User: What is the target, and where is the site?

Reply: It is a DNA-binding transcriptional regulator of the MarR family. The site is mostly helical, with some adjoining loops.

User: Here is the target: MDNTAVKLKHGPARNTTYLLAQTTNIIRNSWIDPALKQHGLTSLQYTVLSVIKRYSGLSSAELSRHFFVTPQTMGPILTQLEKRGLIVREPNTENRRLLAISLTDEGGRHLETCNHVIADIEQEIFGELDDDTLQHFRETLQRIYRRAQDNHRPR
The starting design is a 74-residue minibinder: SEEWNAFLAAMADFNANTLLEIIDILYEEKVLTPEQYQDFKARLEDIKANPDDDGELAMALVEQTKAEIEQAAQ

This is the structural model for those sequences.
């Protein structure tokens, strides 16, 4: 990648938000999406499965709050994952009118395979950094994320 | 200035691609009519193919299209 942005020190190249967005976009579009497609998932599907694994037992409405979609849009997304045999919906033990969402064994295997794919991509992209540099970078991102989340309220 | 425009265009493209996948799903699940699907698809593809100079219009069009997709899915 061009080293000119660091050297210039002015304009959008110095804008940390620009650098974050551009870096994320290149990694997703050129690395993550193609690799996930080879293993049968889109980035949206992978992310949804990841959230389902982390918070097993959520309803569709609860799950939609983790994403930028309404429950009406989340429903069809979940239906396609269910048709592929990657998730199941079962009556909630606390409230039988709600359907609890969890991964099937096949969904778990797909997710685990894709987690390894993402980990390999991480190693290829960030492996040139030493461990201390990468750890400090991660910690800095987490602090900024928390601050941005606390001080921003979308309308 | 040109770097800022590239940032805005990249964000619009990223979001447009996510919405394209969502409308495909909504169409396959019979939530959208063929007419709605073709309209949303054409609009999202047009946004991707014709980035404006600063990307702000493209991002606004993506957000408007998202809102209309959500309304249609209701």
């Amino acid at each position: 990648m061009d080293n000119t942005a660091v050297k210039l020190k002015h304009g959008p190249a110095r804008n940390t938000t620009y650098l974050l967005a551009q870096t994320t976009n290149i990694i997703r579009n050129s690395w993550i999406d193609p690799a996930l497609k080879q293993h049968g998932l889109t980035s949206l599907q992978y992310t949804v499965l990841s959230v389902i694994k982390r918070y097993s037992g959520l309803s569709s409405a609860e799950l939609s709050r983790h994403f930028f979609v309404t429950p009406q849009t989340m429903g069809p997304i979940l239906t396609q994952l269910e048709k592929r045999g990657l998730i199941v919906r079962e009556p909630n033990t606390e409230n039988r009118r709600l359907l609890a969402i969890s991964l099937t064994d096949e969904g778990g295997r797909h997710l685990e395979t894709c987690n390894h794919v993402i980990a390999d991509i991480e190693q290829e992209i960030f492996g040139e950094l030493d461990d201390d540099t990468l750890q400090h970078f991660r910690e800095t991102l987490q602090r900024i994320y928390r601050r941005a989340q606390d001080n921003h309220r979308p309308r | 200035s040109e770097e800022w425009n590239a940032f805005l265009a990249a964000m619009a493209d990223f979001n447009a691609n996510t919405l394209l996948e969502i409308i495909d799903i909504l169409y396959e699940e019979k939530v959208l009519t063929p007419e709605q699907y073709q309209d949303f698809k054409a609009r999202l593809e047009d946004i991707k193919a014709n980035p404006d100079d600063d990307g702000e219009l493209a991002m606004a069009l993506v957000e408007q299209t998202k809102a209309e997709i959500e309304q249609a899915a209701q």
How do they meet?

Reply: The binder's first helix runs past target A21, R28, L44, P76 and Q80, while its third helix reaches target F68 to T73. All structures and binding outcomes here are computed predictions, not measurements.

User: What does A10→K + E21→R + I25→Y do?

Reply: Predicted affinity decreases sharply, and the model cannot place this variant reliably. Binder A10 sat near target Q22 and N25, E21 hydrogen-bonded to target T42, and I25 rested on target P76, I77 and Q80. All three replacements are larger and two add positive charge, so crowding or repulsion is plausible, though no single mutation can be blamed.

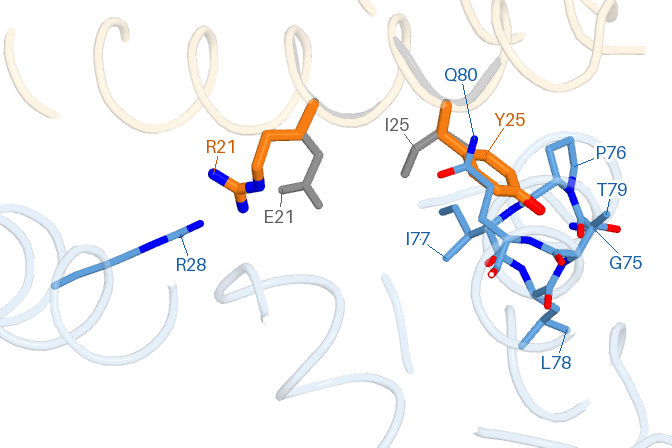
E21→R + I25→Y overlaid on the earlier pose near target R28, P76, I77 and Q80, with old side chains gray, new ones orange and target residues blue. Each close-up shows one of several predicted models, with close polar atoms joined by dashes; only those that persist from model to model count as bonds in the text.

User: And E29→N?

Reply: It brings a large predicted loss, with no dependable pose. Binder E29 lies against target P76, hydrogen-bonds to target Q80 and forms a salt bridge with target K83. Asparagine is shorter and neutral, so it probably cannot maintain that network.

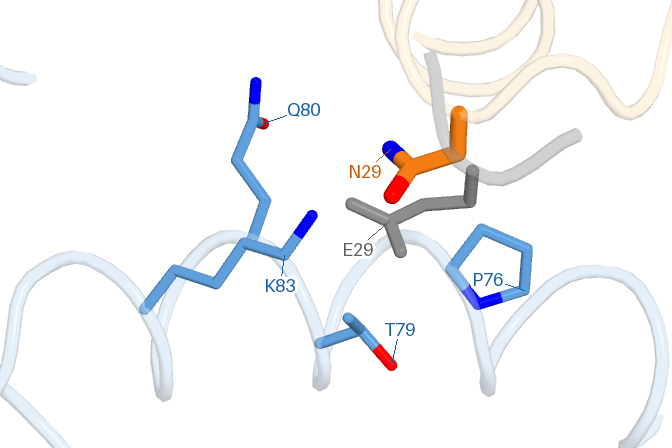
E29→N beside target P76, T79, Q80 and K83.

User: What about E29→L?

Reply: This too is predicted to diminish binding greatly, leaving the placement uncertain. Leucine could cover target P76, but offers nothing polar to target Q80 or K83. Packing alone seems insufficient here.

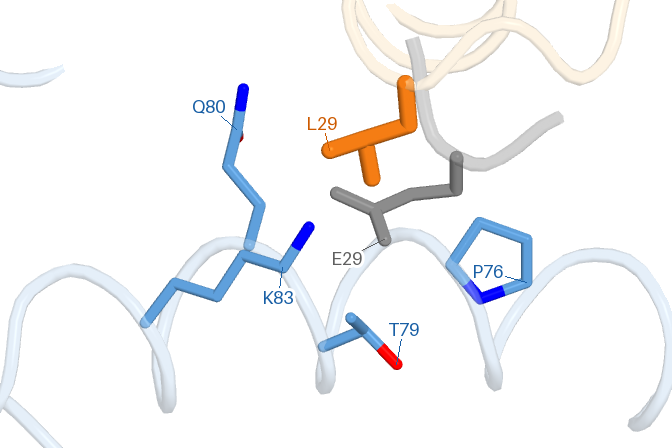
E29→L with target P76, T79, Q80 and K83.

User: How does E3→S + I22→K + E28→Q fare?

Reply: The modelled interface deteriorates severely, and no clear pose emerges. Binder E3 had no stable contact, I22 touched target L44, and E28 hydrogen-bonded to target Q80. Putting a charged lysine against that leucine is a possible cause, but the mutations are not separated.

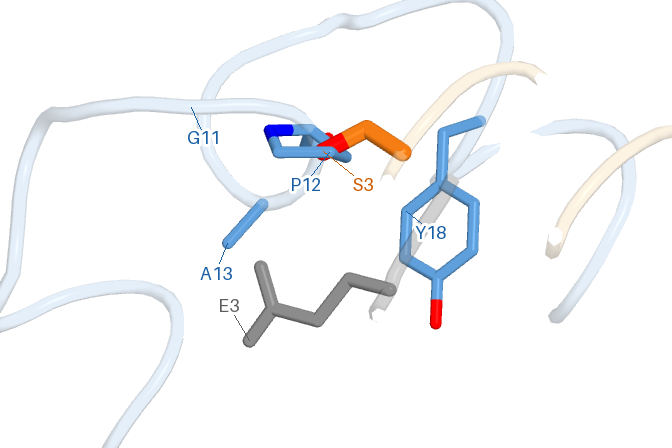
E3→S overlaid on the earlier pose near target G11, P12, A13 and Y18.

User: What happens with F14→Q + E70→L + A73→Y?

Reply: Predicted affinity falls steeply, without a trustworthy pose. Binder F14 lay against target R28, E70 hydrogen-bonded to target T70 and T73, and A73 grazed target Q72 and T73. The variant removes an aromatic face, removes a hydrogen-bonding carboxylate and adds bulk, any of which could matter.

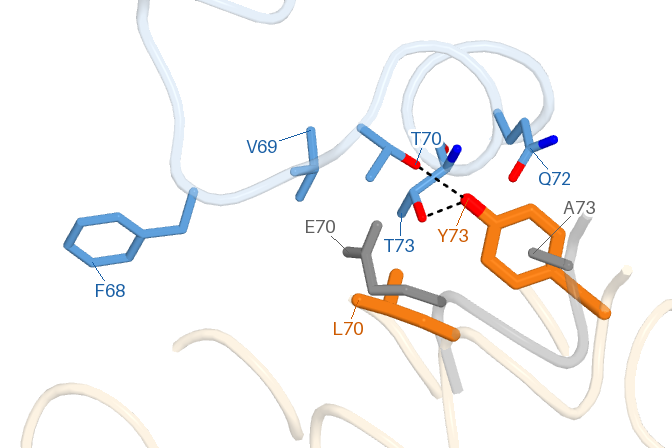
E70→L + A73→Y beside target F68, V69, T70, Q72 and T73.

User: And S1→Y?

Reply: Predicted binding is essentially unchanged, so the starting design remains the running best. Neither residue holds a contact with the target. Elsewhere, binder D13 gains a hydrogen bond to target N29 while binder E29 loses one to target Q80, perhaps an even trade.

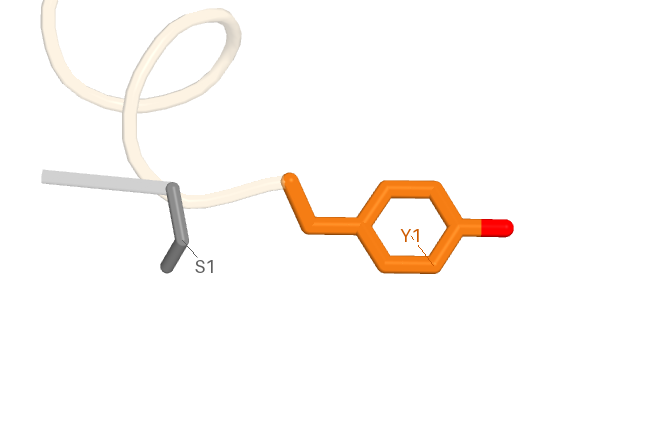
S1→Y with the old binder overlaid on the new pose and no target residue near enough to draw.

User: What does E28→Y do?

Reply: Predicted affinity stays about level, and the mutation is not kept. Binder E28 hydrogen-bonded to target Q80, whereas tyrosine only brushes it. The pose shifts, and binder E29 also loses its hydrogen bond to that glutamine, suggesting these bonds are dispensable in this arrangement.

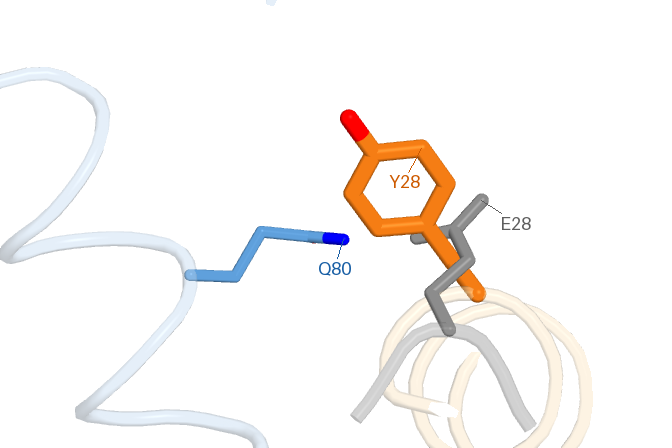
E28→Y next to target Q80.

User: What about E63→M?

Reply: It is predicted to boost binding and becomes the running best. Neither glutamate nor methionine at this third-helix position makes a lasting target contact, so the contacts do not explain the gain.

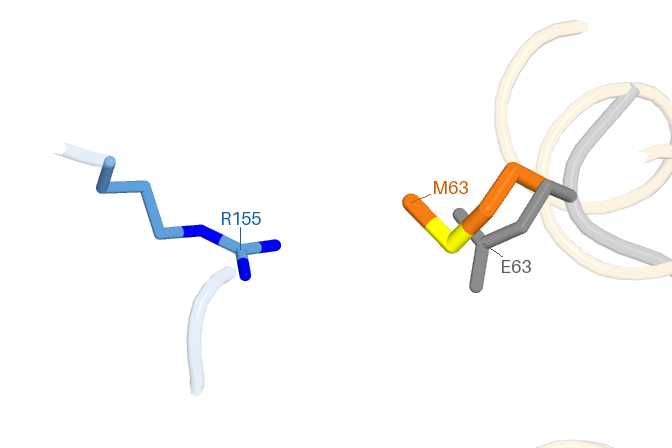
E63→M with target R155.

User: How does E3→D + E21→Q + I25→V compare with that?

Reply: The modelled interface improves, and all three mutations join E63→M in the running best. In the E63→M model, binder E21 formed a salt bridge with target R28 but sat close to the like charge of target D33. Neutral Q21 gives up that bridge, keeps hydrogen bonds to target T42 and the L44 backbone, and adds one to target S43. Relief of repulsion may help, though no mutation is isolated.

Binder V25 retains isoleucine's contacts with target P76, I77 and Q80, while D3 drops glutamate's contact with target N15. Elsewhere, binder A73 meets target Q72, and binder I22 eases away from target L44.

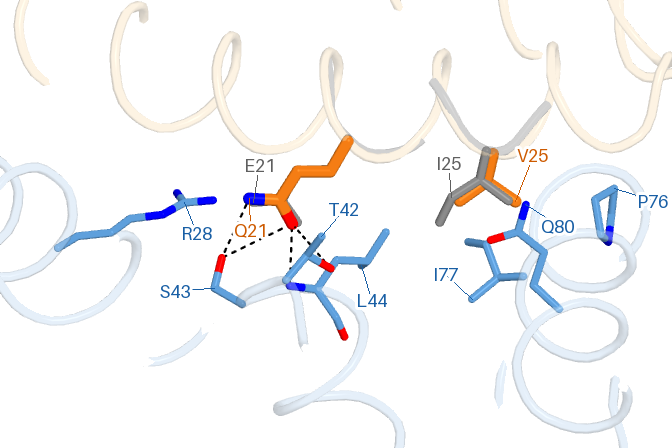
E21→Q + I25→V among target R28, T42, S43, L44, P76, I77 and Q80.

User: What does D3→W + E28→L + A73→L do?

Reply: The predicted loss is large, and the binder's position becomes uncertain. Binder D3 had no consistent contact, E28 bonded to target Q80, and A73 touched target Q72. Since tyrosine was tolerated at binder position 28, losing that bond seems an incomplete explanation. Added bulk at either other position may contribute.

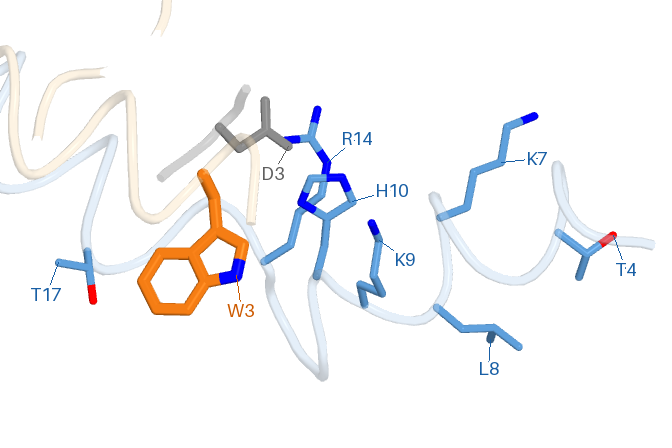
D3→W near target K7, L8, K9, H10, R14 and T17.

User: And D3→E + A10→Q + I22→L?

Reply: Predicted affinity decreases greatly, despite new contacts. Binder E3 reaches target N15. Binder A10 touched target Q22 and bonded through its backbone to target N25; Q10 still engages both and adds target Y18. Binder L22 settles on target T73 and I77, which isoleucine only skimmed.

Meanwhile, binder E70 loses its packing against target T70, as does binder A73 against target Q72. The larger first-helix side chains may unseat the third helix.

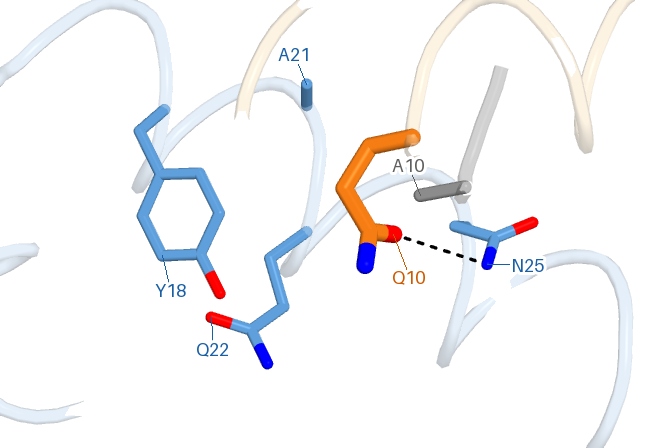
A10→Q beside target Y18, A21, Q22 and N25.

User: What about F14→S + E29→D + A73→V?

Reply: The modelled interface deteriorates badly. Binder F14 covered target T24 and R28, with a backbone hydrogen bond to the latter, while serine scarcely reaches target N25 and R28. Binder D29 keeps target P76 but loses target Q80 and the K83 salt bridge, suggesting that charge needs sufficient reach. Binder V73 still touches target Q72. The two shortened side chains are the likelier causes.

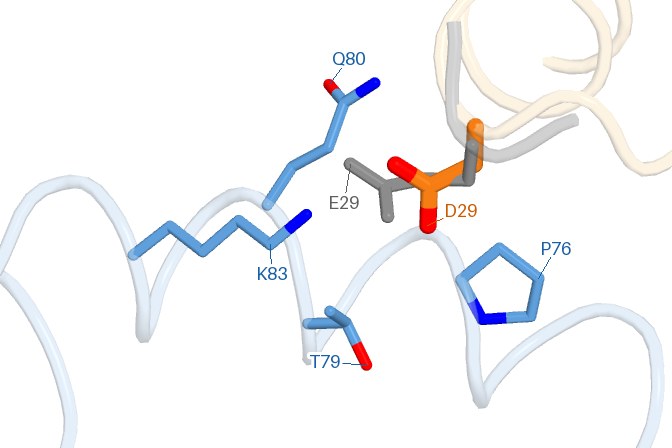
E29→D with target P76, T79, Q80 and K83.

User: What does A10→N do alone?

Reply: It is predicted to diminish binding sharply, with no reliable pose. Binder A10 sits against target Q22, its backbone bonded to target N25. In this version of the binder, a larger polar side chain may be hard to accommodate.

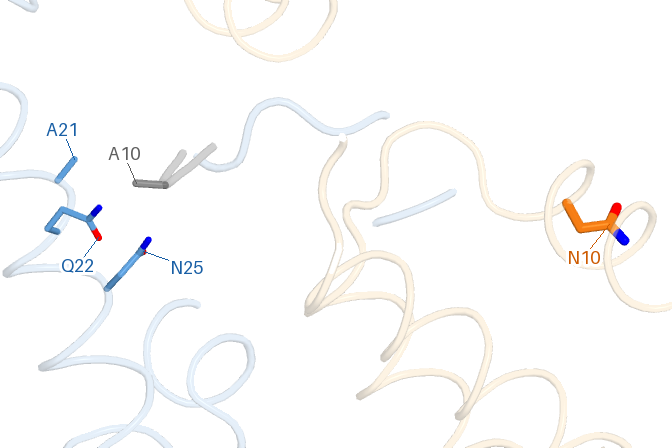
A10→N overlaid on the earlier pose beside target A21, Q22 and N25.

User: And A6→R + F7→H + E28→F?

Reply: A heavy predicted loss follows, and the model settles on no clear placement. Binder A6 touched target Y18, F7 lay across target T17, Y18 and A21, and E28 bonded to target Q80. A long arginine and a more polar ring could disturb the packing around target Y18, but individual effects are unknown.

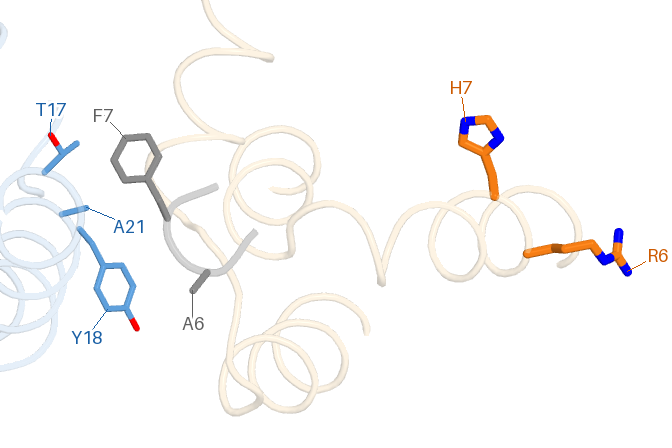
A6→R + F7→H overlaid on the earlier pose near target T17, Y18 and A21.

User: How about W4→Y?

Reply: Predicted affinity drops steeply, and the pose is unresolved. Binder W4 has no persistent target contact, so the interface offers no explanation. Tryptophan might support the binder's own fold.

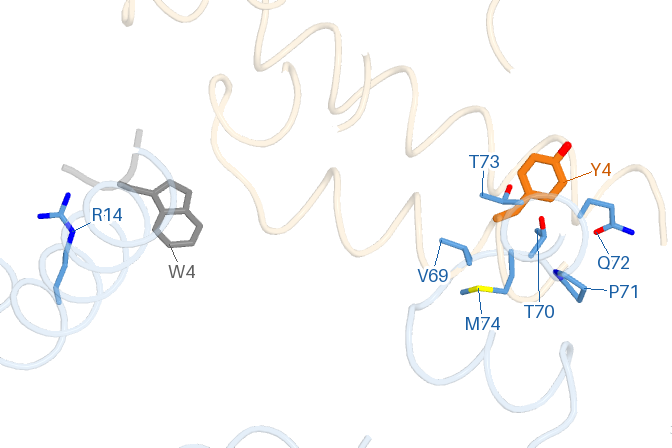
W4→Y overlaid on the earlier pose, with target R14 and V69 to M74.

User: What does L26→Y do?

Reply: The modelled interface deteriorates greatly, leaving no credible pose. Binder L26 rests on target P76, a natural nonpolar pairing. Tyrosine's longer, rigid ring and hydroxyl may not fit that space.

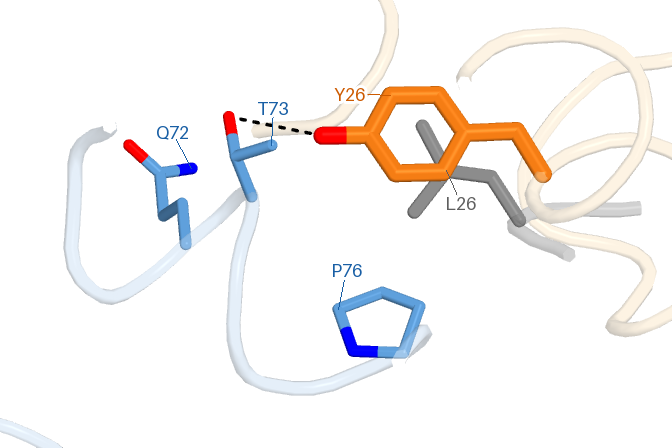
L26→Y beside target Q72, T73 and P76.

User: And E2→D + A10→N + L57→K?

Reply: This gives a predicted gain, and all three mutations enter the running best. Binder N10 lies against target A21 and Q22, without alanine's backbone bond to target N25. Binder positions 2 and 57 make no steady contact before or after. Elsewhere, binder Q21 gains a hydrogen bond to target D33 and binder I22 returns to target L44. Binder E70 loses hydrogen bonds to target T70 and T73, and binder A73 leaves target Q72.

Because A10→N alone gave a large predicted loss, one or both companions apparently change its effect. The contacts do not show how.

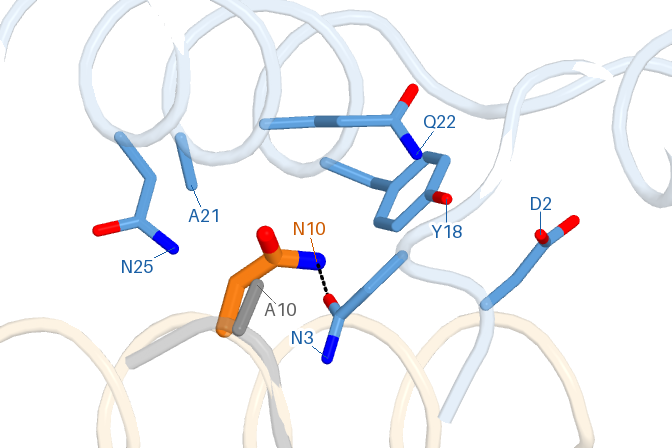
A10→N with target D2, N3, Y18, A21, Q22 and N25.

User: What about T65→V?

Reply: Predicted affinity decreases, so the running best stands. Neither side chain at this third-helix position engages the target, yet the pose shifts. Binder E70 gains contacts with target V69 and T73, while binder A6 leaves target Y18 and binder F7 leaves target T17 and A21. That first-helix packing may be worth more than what replaces it.

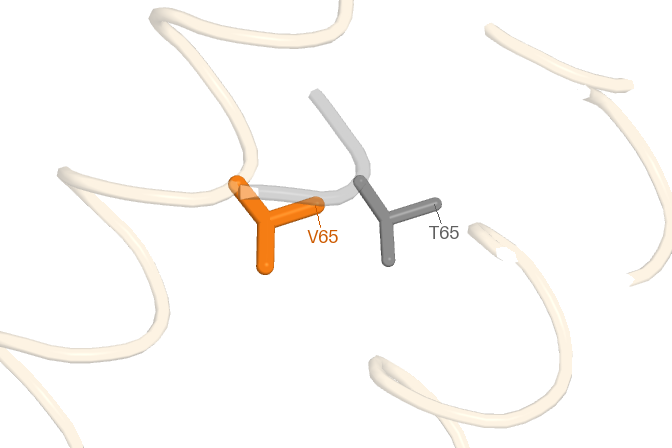
T65→V, with no target residue close enough to draw.

User: Which design is best overall?

Reply: The one carrying E2→D + E3→D + A10→N + E21→Q + I25→V + L57→K + E63→M. Its interface is modelled with confidence, and its predicted binding is far better than the starting design's.
Its sequence is: SDDWNAFLANMADFNANTLLQIIDVLYEEKVLTPEQYQDFKARLEDIKANPDDDGEKAMALVMQTKAEIEQAAQ

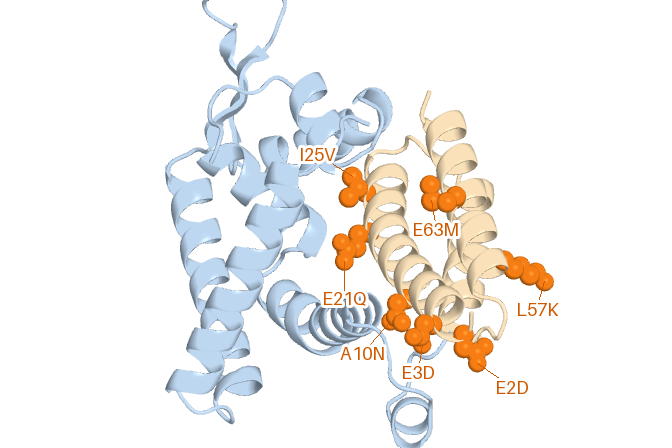
The whole final complex, with the target pale blue, the binder pale orange and side chains that differ from the start as orange spheres.

User: What does this target want from a binder?

Reply: The predictions favor a closely fitted first helix. Near its start, binder D3 forms a salt bridge with target R14 in the final model, small A6 meets target Y18, and aromatic F7 covers target T17 and A21. Midway, aromatic F14 lies against target R28, while polar D13, N17 and T18 hydrogen-bond around target N25, R28 and N29. Binder Q21 offers a neutral amide to target D33, S43 and the L44 backbone.

Farther along, the models favor aliphatic binder residues: I22 against target L44, and V25 and L26 around target P76. Binder position 29 appears to need glutamate's length and charge to reach target K83. On the third helix, binder K66 and E70 bond to the backbone of target F68 and T70.

The predictions argue against shortening or neutralizing binder E29, putting tyrosine at binder position 4 or 26, or putting valine at 65. Evidence against shrinking binder F14 or enlarging A73 comes only from combined mutations. Binder positions 1 and 28 tolerate tyrosine, while N10 is favored only alongside D2 and K57.